A nanobody against an archaeal cytidylate kinase family protein

The starting design was a nanobody (VHH) modelled against a cytidylate kinase family protein from a Candidatus Aenigmatarchaeota archaeon, with all three CDR loops touching the target. Structures were computed rather than measured, as was every verdict on whether a mutation strengthened, weakened or maintained binding. Residues are numbered sequentially along each chain, without an antibody numbering scheme.

Target: MAVIVVSGMPGAGSSTVASLLAKRLNLRHFSAGDFFKKKAVESGVKEGETRRATEFLLTERGSRKDFHVDIDDLQRELAKAGNIVIDGKLSIRLLSGLYDVSVWLKAPDDVRARRISGRDGIPEKEALKAVKERDRIERQSFLRIYGFDTFSQENEAGIVVDTSDMTPEEIVNLIVKKMKESNKKGW

Starting nanobody: QVQLQESGGGLVQPGGSLRLSCAASGSISSFLAVGWYRQAPGKQREQVATIFVVGITMYADSVKGRFTISRDNAKNTVYLQMNSLKPEDTAVYYCNAREFREGPRRGDSWGQGTQVTVSS

Modelled complex:
Amino acid sequence: MAVIVVSGMPGAGSSTVASLLAKRLNLRHFSAGDFFKKKAVESGVKEGETRRATEFLLTERGSRKDFHVDIDDLQRELAKAGNIVIDGKLSIRLLSGLYDVSVWLKAPDDVRARRISGRDGIPEKEALKAVKERDRIERQSFLRIYGFDTFSQENEAGIVVDTSDMTPEEIVNLIVKKMKESNKKGW
Amino acid sequence: QVQLQESGGGLVQPGGSLRLSCAASGSISSFLAVGWYRQAPGKQREQVATIFVVGITMYADSVKGRFTISRDNAKNTVYLQMNSLKPEDTAVYYCNAREFREGPRRGDSWGQGTQVTVSS
Repeated sequence: MAVIVVSGMPGAGSSTVASLLAKRLNLRHFSAGDFFKKKAVESGVKEGETRRATEFLLTERGSRKDFHVDIDDLQRELAKAGNIVIDGKLSIRLLSGLYDVSVWLKAPDDVRARRISGRDGIPEKEALKAVKERDRIERQSFLRIYGFDTFSQENEAGIVVDTSDMTPEEIVNLIVKKMKESNKKGW
Repeated sequence: QVQLQESGGGLVQPGGSLRLSCAASGSISSFLAVGWYRQAPGKQREQVATIFVVGITMYADSVKGRFTISRDNAKNTVYLQMNSLKPEDTAVYYCNAREFREGPRRGDSWGQGTQVTVSS
């Protein structure tokens, strides 16, 4: 019964990497961020605007602790069920004791800005401002709701990957290699 | 407060099949998870099968490959298809719905149970 958790900085590729890792290992996949965005759409935020997830976090509904507790409870129950890769901004801390492998993905601000600039079609200077503001809003919001800094989860992760010069496939290859090296047999 | 009503239990010979239904008084898509537990005489209640709101399913090892949990959101009903039944499957089967935590009265909702008897 395998449970793998992937967290990281916004724009570091956590959801993409988690999806690919789940496919590679023939595991199920759950994304807390995707579920959060789905709930945002149900609350009136326009579908397909990923930058609007940060805006939803600032709303009364998106900032409520009980709403976030629901997502946390779902993550915990799925981890107990096993055979899953879970990705989420808070998952390393929130699922402590419930996973076999934890991965923290990081990248410098300028790398994350270039990725967002290319994906969203905005100038890099604008993307850099957005990345810094997104980091500030999310870290402050989650510090208020949960009492810890989301970026401090790097210190709790079993595997830390700087994604600066890596494709998602290369990142998955590295994670699998590190899992086999540290392993709990049968990877 | 949601109410759960099980049906479909009964007496069946080994190797037979039954389909249990759990009808909810409210929308099953609003629950974190809906599932089946069972309790045999003198035994603790044990988890059998669960379906999460996101569609992921979970089964006890003793029933994998024989039982299938499913749901119909339009009918607010969760089903347990039980095939290749064994005497060891004899128990009272309970439907359980786990609500998301909101407010001080959160917890599981349970049905009243339906008897499944597999006689050799």

In CDR1, L32 lay against the target's helical residues D73, L74 and E77. CDR2 covered a largely hydrophobic patch: F52 met target E77, L78 and A81, V53 met L74, V54 met F30 and F35, and M58 met A81. Binder I56 reached target L78 and the strand residue R28, to which the backbone of binder T57 was hydrogen bonded. CDR3 faced acidic residues, with F100 against target D70 and R98 forming a salt bridge to E77. Binder R101 paired with target D73 and made a backbone hydrogen bond to D70, but sat near the like-charged R76.

Each variant was built on and compared with the template, the best design so far. Its mutations were carried forward only if it became the new template.

The first variant combined F52M and R106Y and was predicted to bind more weakly. It could not be placed reliably on the target. Methionine may be a poor substitute for the rigid ring that had covered target E77, L78 and A81. Binder R106 had made no lasting contact, but its mutation could also have contributed.

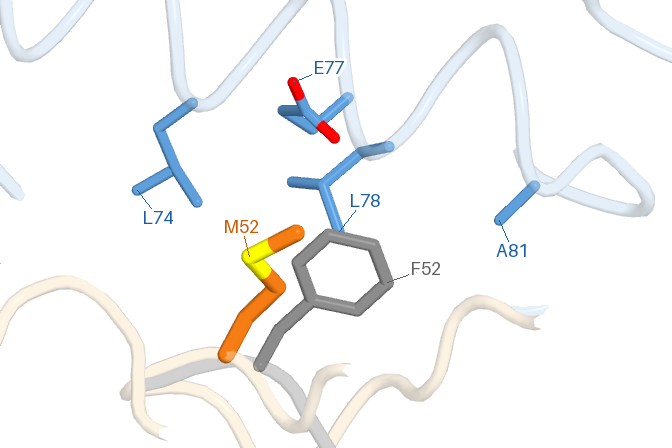
F52M beside target L74, E77, L78 and A81, with the old side chain gray, the new one orange and target residues blue. Each close-up shows one of several predicted models, with close polar atoms joined by dashes; some don't hold up in repeat predictions, and the text doesn't count them.

R98H left predicted binding about the same. The shorter, mostly neutral histidine lost the salt bridge to target E77 and found no other steady partner, suggesting that this template depended little on that ion pair.

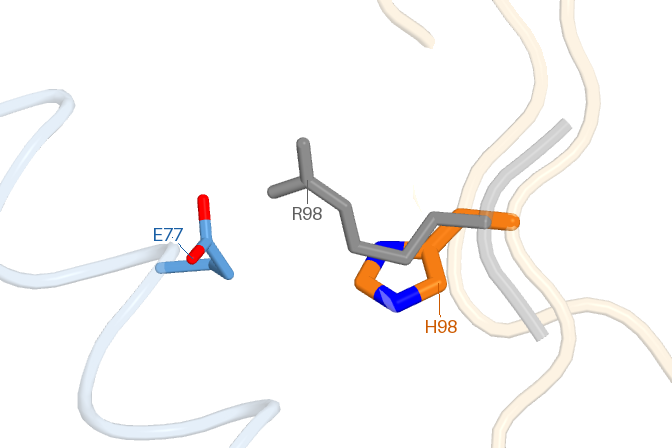
R98H beside target E77.

The calculation disfavored I56T and gave it no dependable binding mode. Isoleucine had rested against target R28 and L78, and the smaller, more polar threonine probably offered them too little hydrocarbon surface.

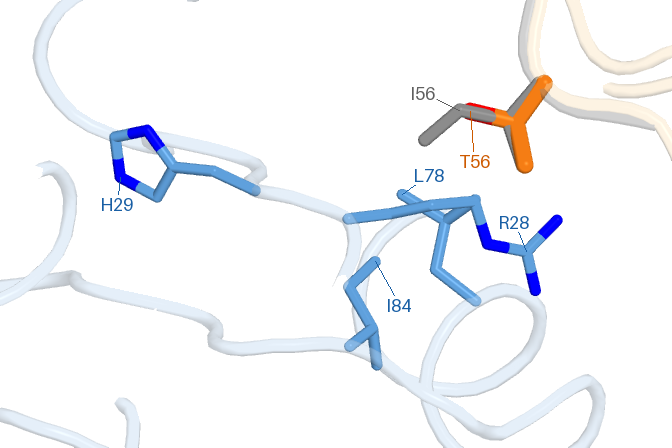
I56T laid onto the earlier design's pose, with target R28, H29, L78 and I84.

L32K with F100S was predicted to weaken binding, and its position on the target was uncertain. Lysine might seem suited to the target's D73 and E77, but leucine had also touched the hydrophobic L74. Serine meanwhile removed the ring beside target D70, so either loss could have been responsible.

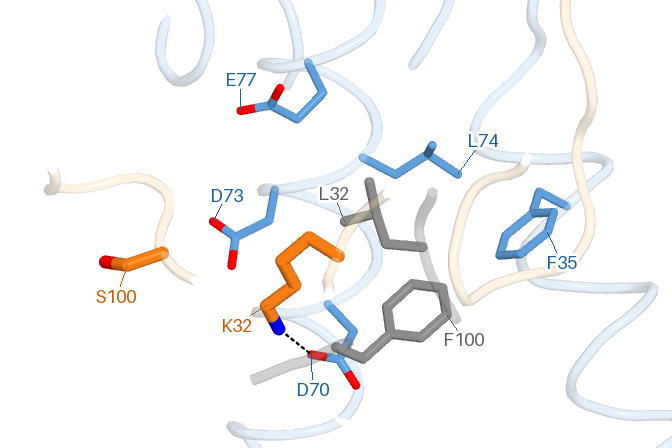
L32K and F100S with target F35, D70, D73, L74 and E77.

V53N together with I56F was also disfavored, with no trustworthy pose. Asparagine put a polar amide where valine had met target L74, while phenylalanine may have been too bulky for the space by R28 and L78. Their effects could not be separated.

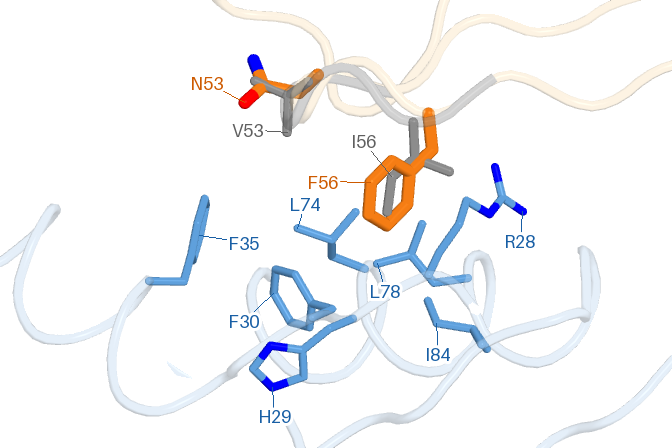
V53N and I56F with target R28, F30, F35, L74 and L78.

For F52V, the prediction was weaker binding, again without a convincing placement. Valine is hydrophobic but short, so spanning target E77, L78 and A81 appeared to require size or ring shape as well.

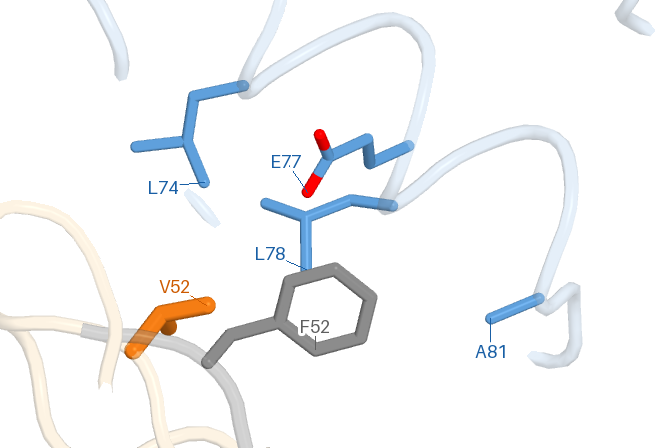
F52V beside target L74, E77, L78 and A81.

F100R was predicted to bind more weakly and left the pose unresolved. Arginine could in principle pair with target D70, but opposite charge evidently did not replace what the phenyl ring supplied.

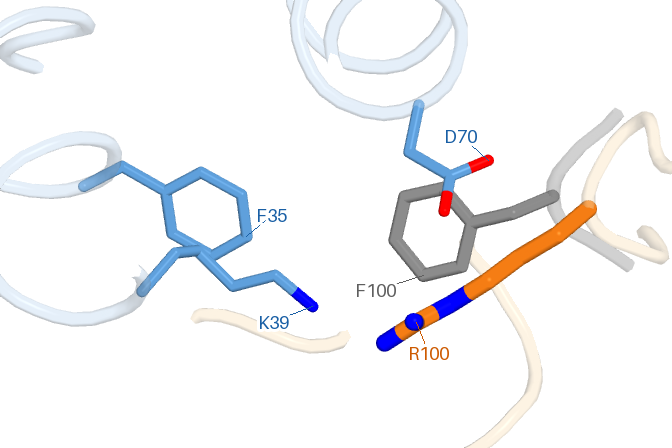
F100R with target F35, K39 and D70.

F100Q was likewise disfavored by the calculation and had no reliable pose. Since a neutral amide also fell short beside target D70, the loss of the ring was a likelier cause than arginine's charge.

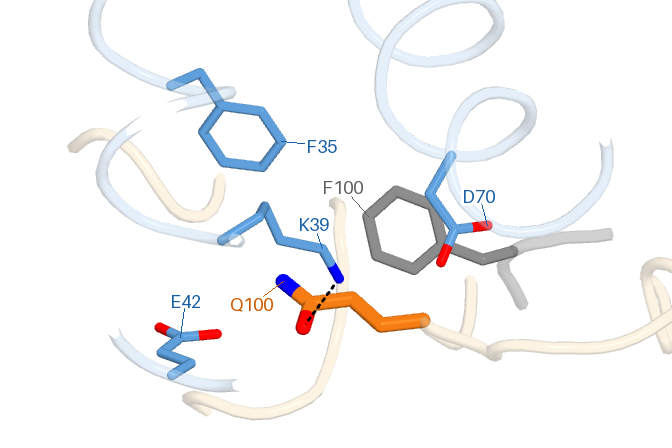
F100Q with target F35, K39, E42 and D70.

M58D was predicted to bind more tightly and became the template. Aspartate touched target A81 just as methionine had and gained no salt bridge, so the contacts did not explain the improvement.

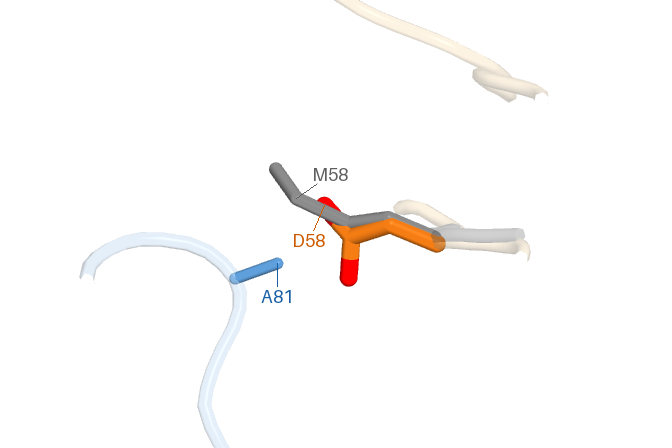
M58D beside target A81.

Pairing R98H with F100K gave weaker predicted binding, and the nanobody adopted a different pose. Binder H98 left target E77 to touch A81 and hydrogen bond to R28, while K100 lay against E77 instead of D70. R98H alone had been neutral in the earlier template, which made the loss of F100 the more likely cause.

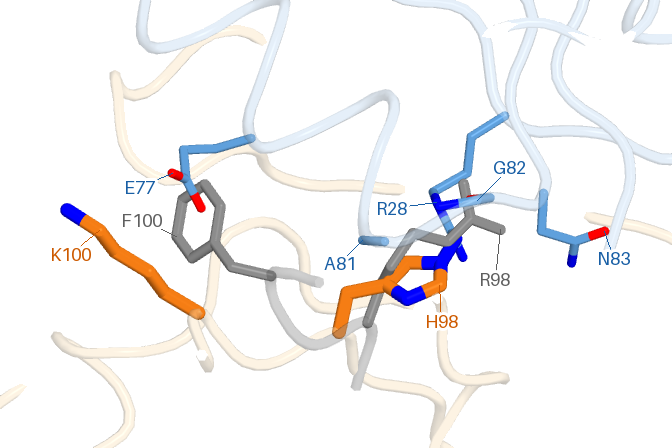
R98H and F100K with target R28, E77 and A81, the old binder laid onto the new pose.

A33S with E102S was predicted to bind far more tightly, and both joined M58D in the template. Binder E102 had held a negative charge close to target D70. Serine removed that charge, hydrogen bonded to D70 through both side chain and backbone, and touched target D66. Binder R98 also settled more closely against E77. Trading repulsion for hydrogen bonds plausibly explained the gain, since position 33 made no steady target contact before or after. Neither mutation was tried alone, however, and S33 may have helped indirectly.

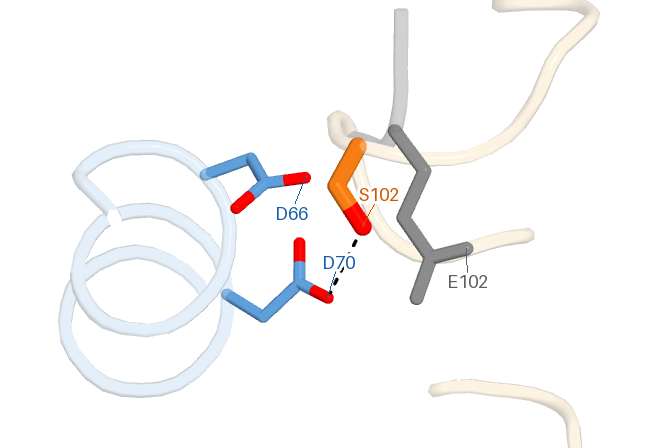
E102S beside target D66 and D70.

S102T made no appreciable difference to predicted binding, so serine stayed. Threonine preserved the hydrogen bonds to target D70 and the contact with D66, and its extra bulk against D70 brought no evident benefit. A small side chain with a hydroxyl seemed sufficient.

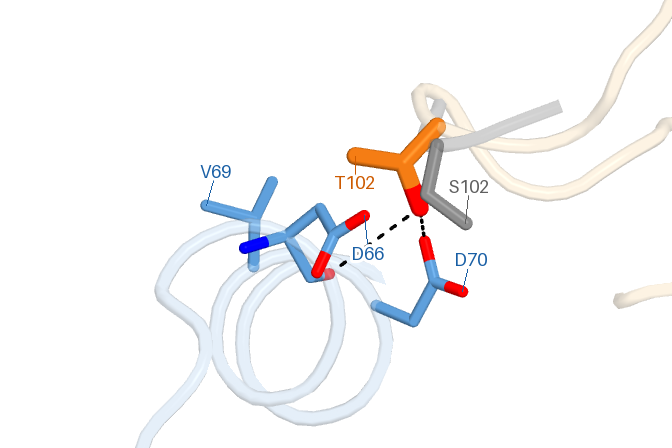
S102T with target D66, V69 and D70.

The calculation disfavored V54A combined with T57L. Alanine still touched target F30 but no longer reached F35, whereas leucine kept the backbone hydrogen bond to R28, which needs no particular side chain. Binder F52 gained contact with target L74 and binder I56 with F30, while R98 lay less closely against E77. Reduced coverage of the target's aromatic residues was a plausible cause, though T57L could not be excluded.

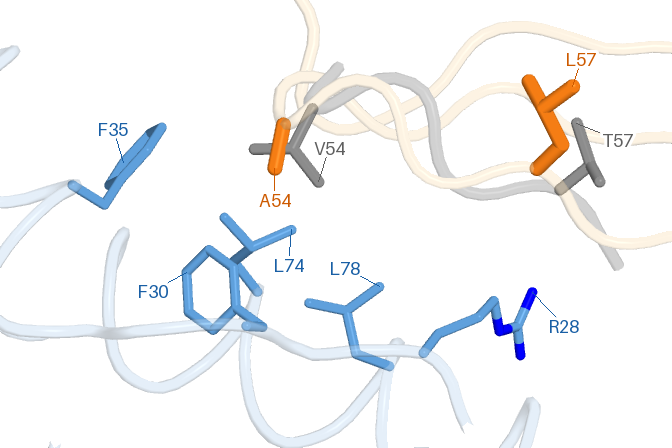
V54A and T57L with target R28, F30, F35, L74 and L78.

F52Y with R101L was predicted to bind far more weakly. Tyrosine retained target L78 but lost E77 and A81, perhaps because its hydroxyl displaced the ring. In this template, binder R101 had lain against target V69 and D73, and leucine kept only D73. Removing the positive charge near target R76 did not make up for the losses, whose separate shares were unknown.

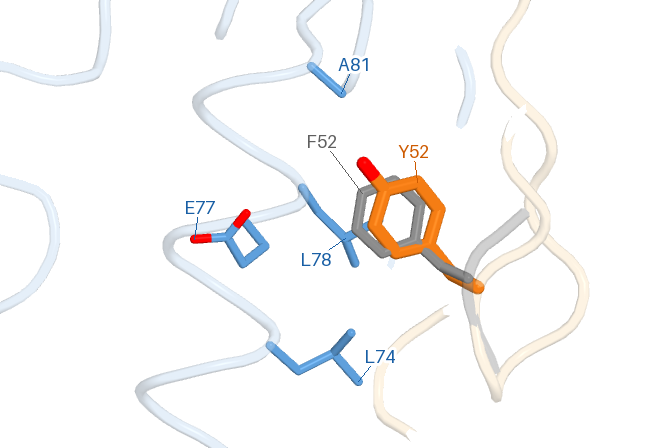
F52Y beside target L74, E77, L78 and A81.

Weaker binding was predicted for F100Y with S102R. Tyrosine stayed against target D70, arginine formed a salt bridge to it, and binder R101 gained a backbone hydrogen bond to D73. However, serine's hydrogen bonds to target D70 and its contact with D66 were gone. A long, flexible cation may fit here less well than a compact hydroxyl, although the tyrosine could also have carried a cost.

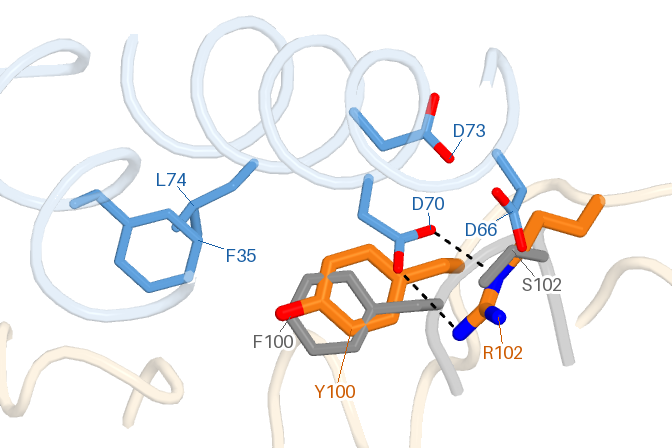
F100Y and S102R with target F35, D66, D70, D73 and L74.

R98I was disfavored by the calculation. Isoleucine lost both the salt bridge and the close contact with target E77. Histidine had lost the bridge without penalty earlier, so either arginine mattered more in this template or a branched hydrophobic residue suited the position less than histidine did.

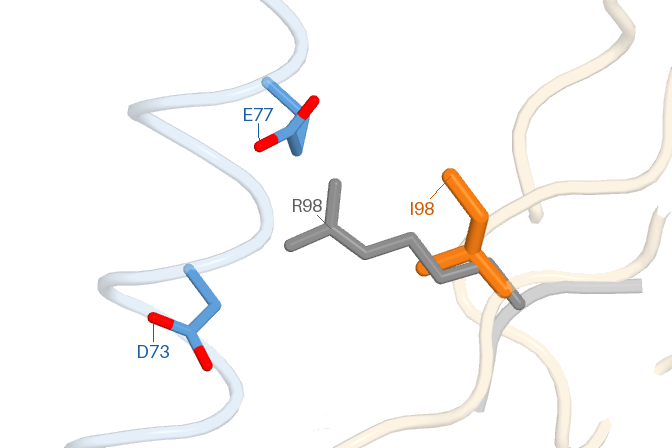
R98I beside target D73 and E77.

F100G was predicted to bind more weakly. Glycine only grazed target D70, and binder L32 lost its contacts with D73, L74 and E77 as well. This suggested that the ring helped hold CDR1 against the target, which could explain why its replacements fared poorly, although glycine may also have loosened CDR3.

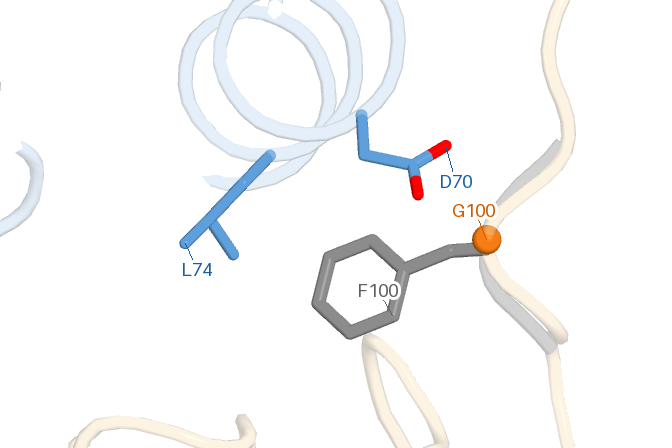
F100G beside target D70 and L74.

With L32S, predicted binding weakened. Serine lost target D73 and E77 and made only marginal contact with L74. Leucine's bulk appeared to matter more than any hydrogen bond a short polar residue might offer those acids.

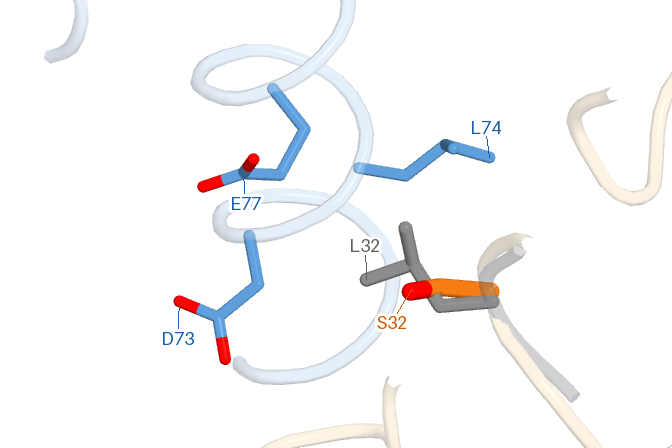
L32S beside target D73, L74 and E77.

The best design overall carried A33S, M58D and E102S. It was predicted to bind far more tightly than the starting nanobody, with moderate confidence in the modelled interface.

Final nanobody: QVQLQESGGGLVQPGGSLRLSCAASGSISSFLSVGWYRQAPGKQREQVATIFVVGITDYADSVKGRFTISRDNAKNTVYLQMNSLKPEDTAVYYCNAREFRSGPRRGDSWGQGTQVTVSS

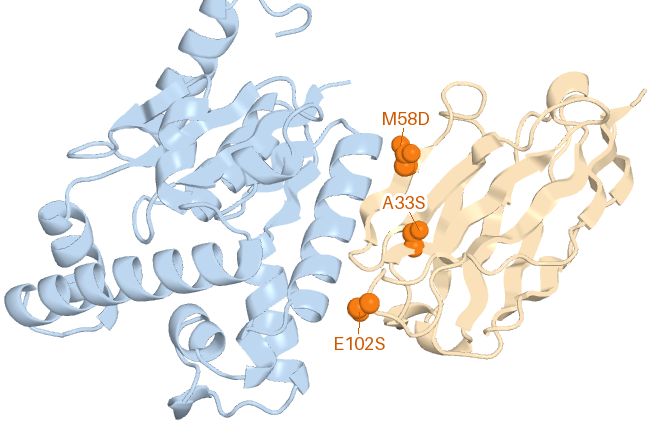
The final complex, with the target pale blue, the binder pale orange and side chains that differ from the start as orange spheres.

The predictions favored a binder with well-fitted hydrophobic side chains along the target's helical face and the adjoining strand: leucine at 32 against D73, L74 and E77, phenylalanine at 52 across E77, L78 and A81, isoleucine at 56 by R28 and L78, and phenylalanine at 100 beside D70. Smaller replacements were disfavored at each. Valines at binder positions 53 and 54, covering target L74, F30 and F35, also looked worth keeping, though they were changed only alongside other mutations.

Among polar residues, the predictions favored serine or threonine at binder position 102 to hydrogen bond with target D70, and aspartate over methionine at 58. Arginine at 98, paired with target E77, was preferred to isoleucine, while the evidence for S33 and R101 came only from paired mutations. They argued against placing an acid next to target D70, and against giving up a fitted hydrophobic residue for lysine or arginine merely because the target surface nearby was acidic.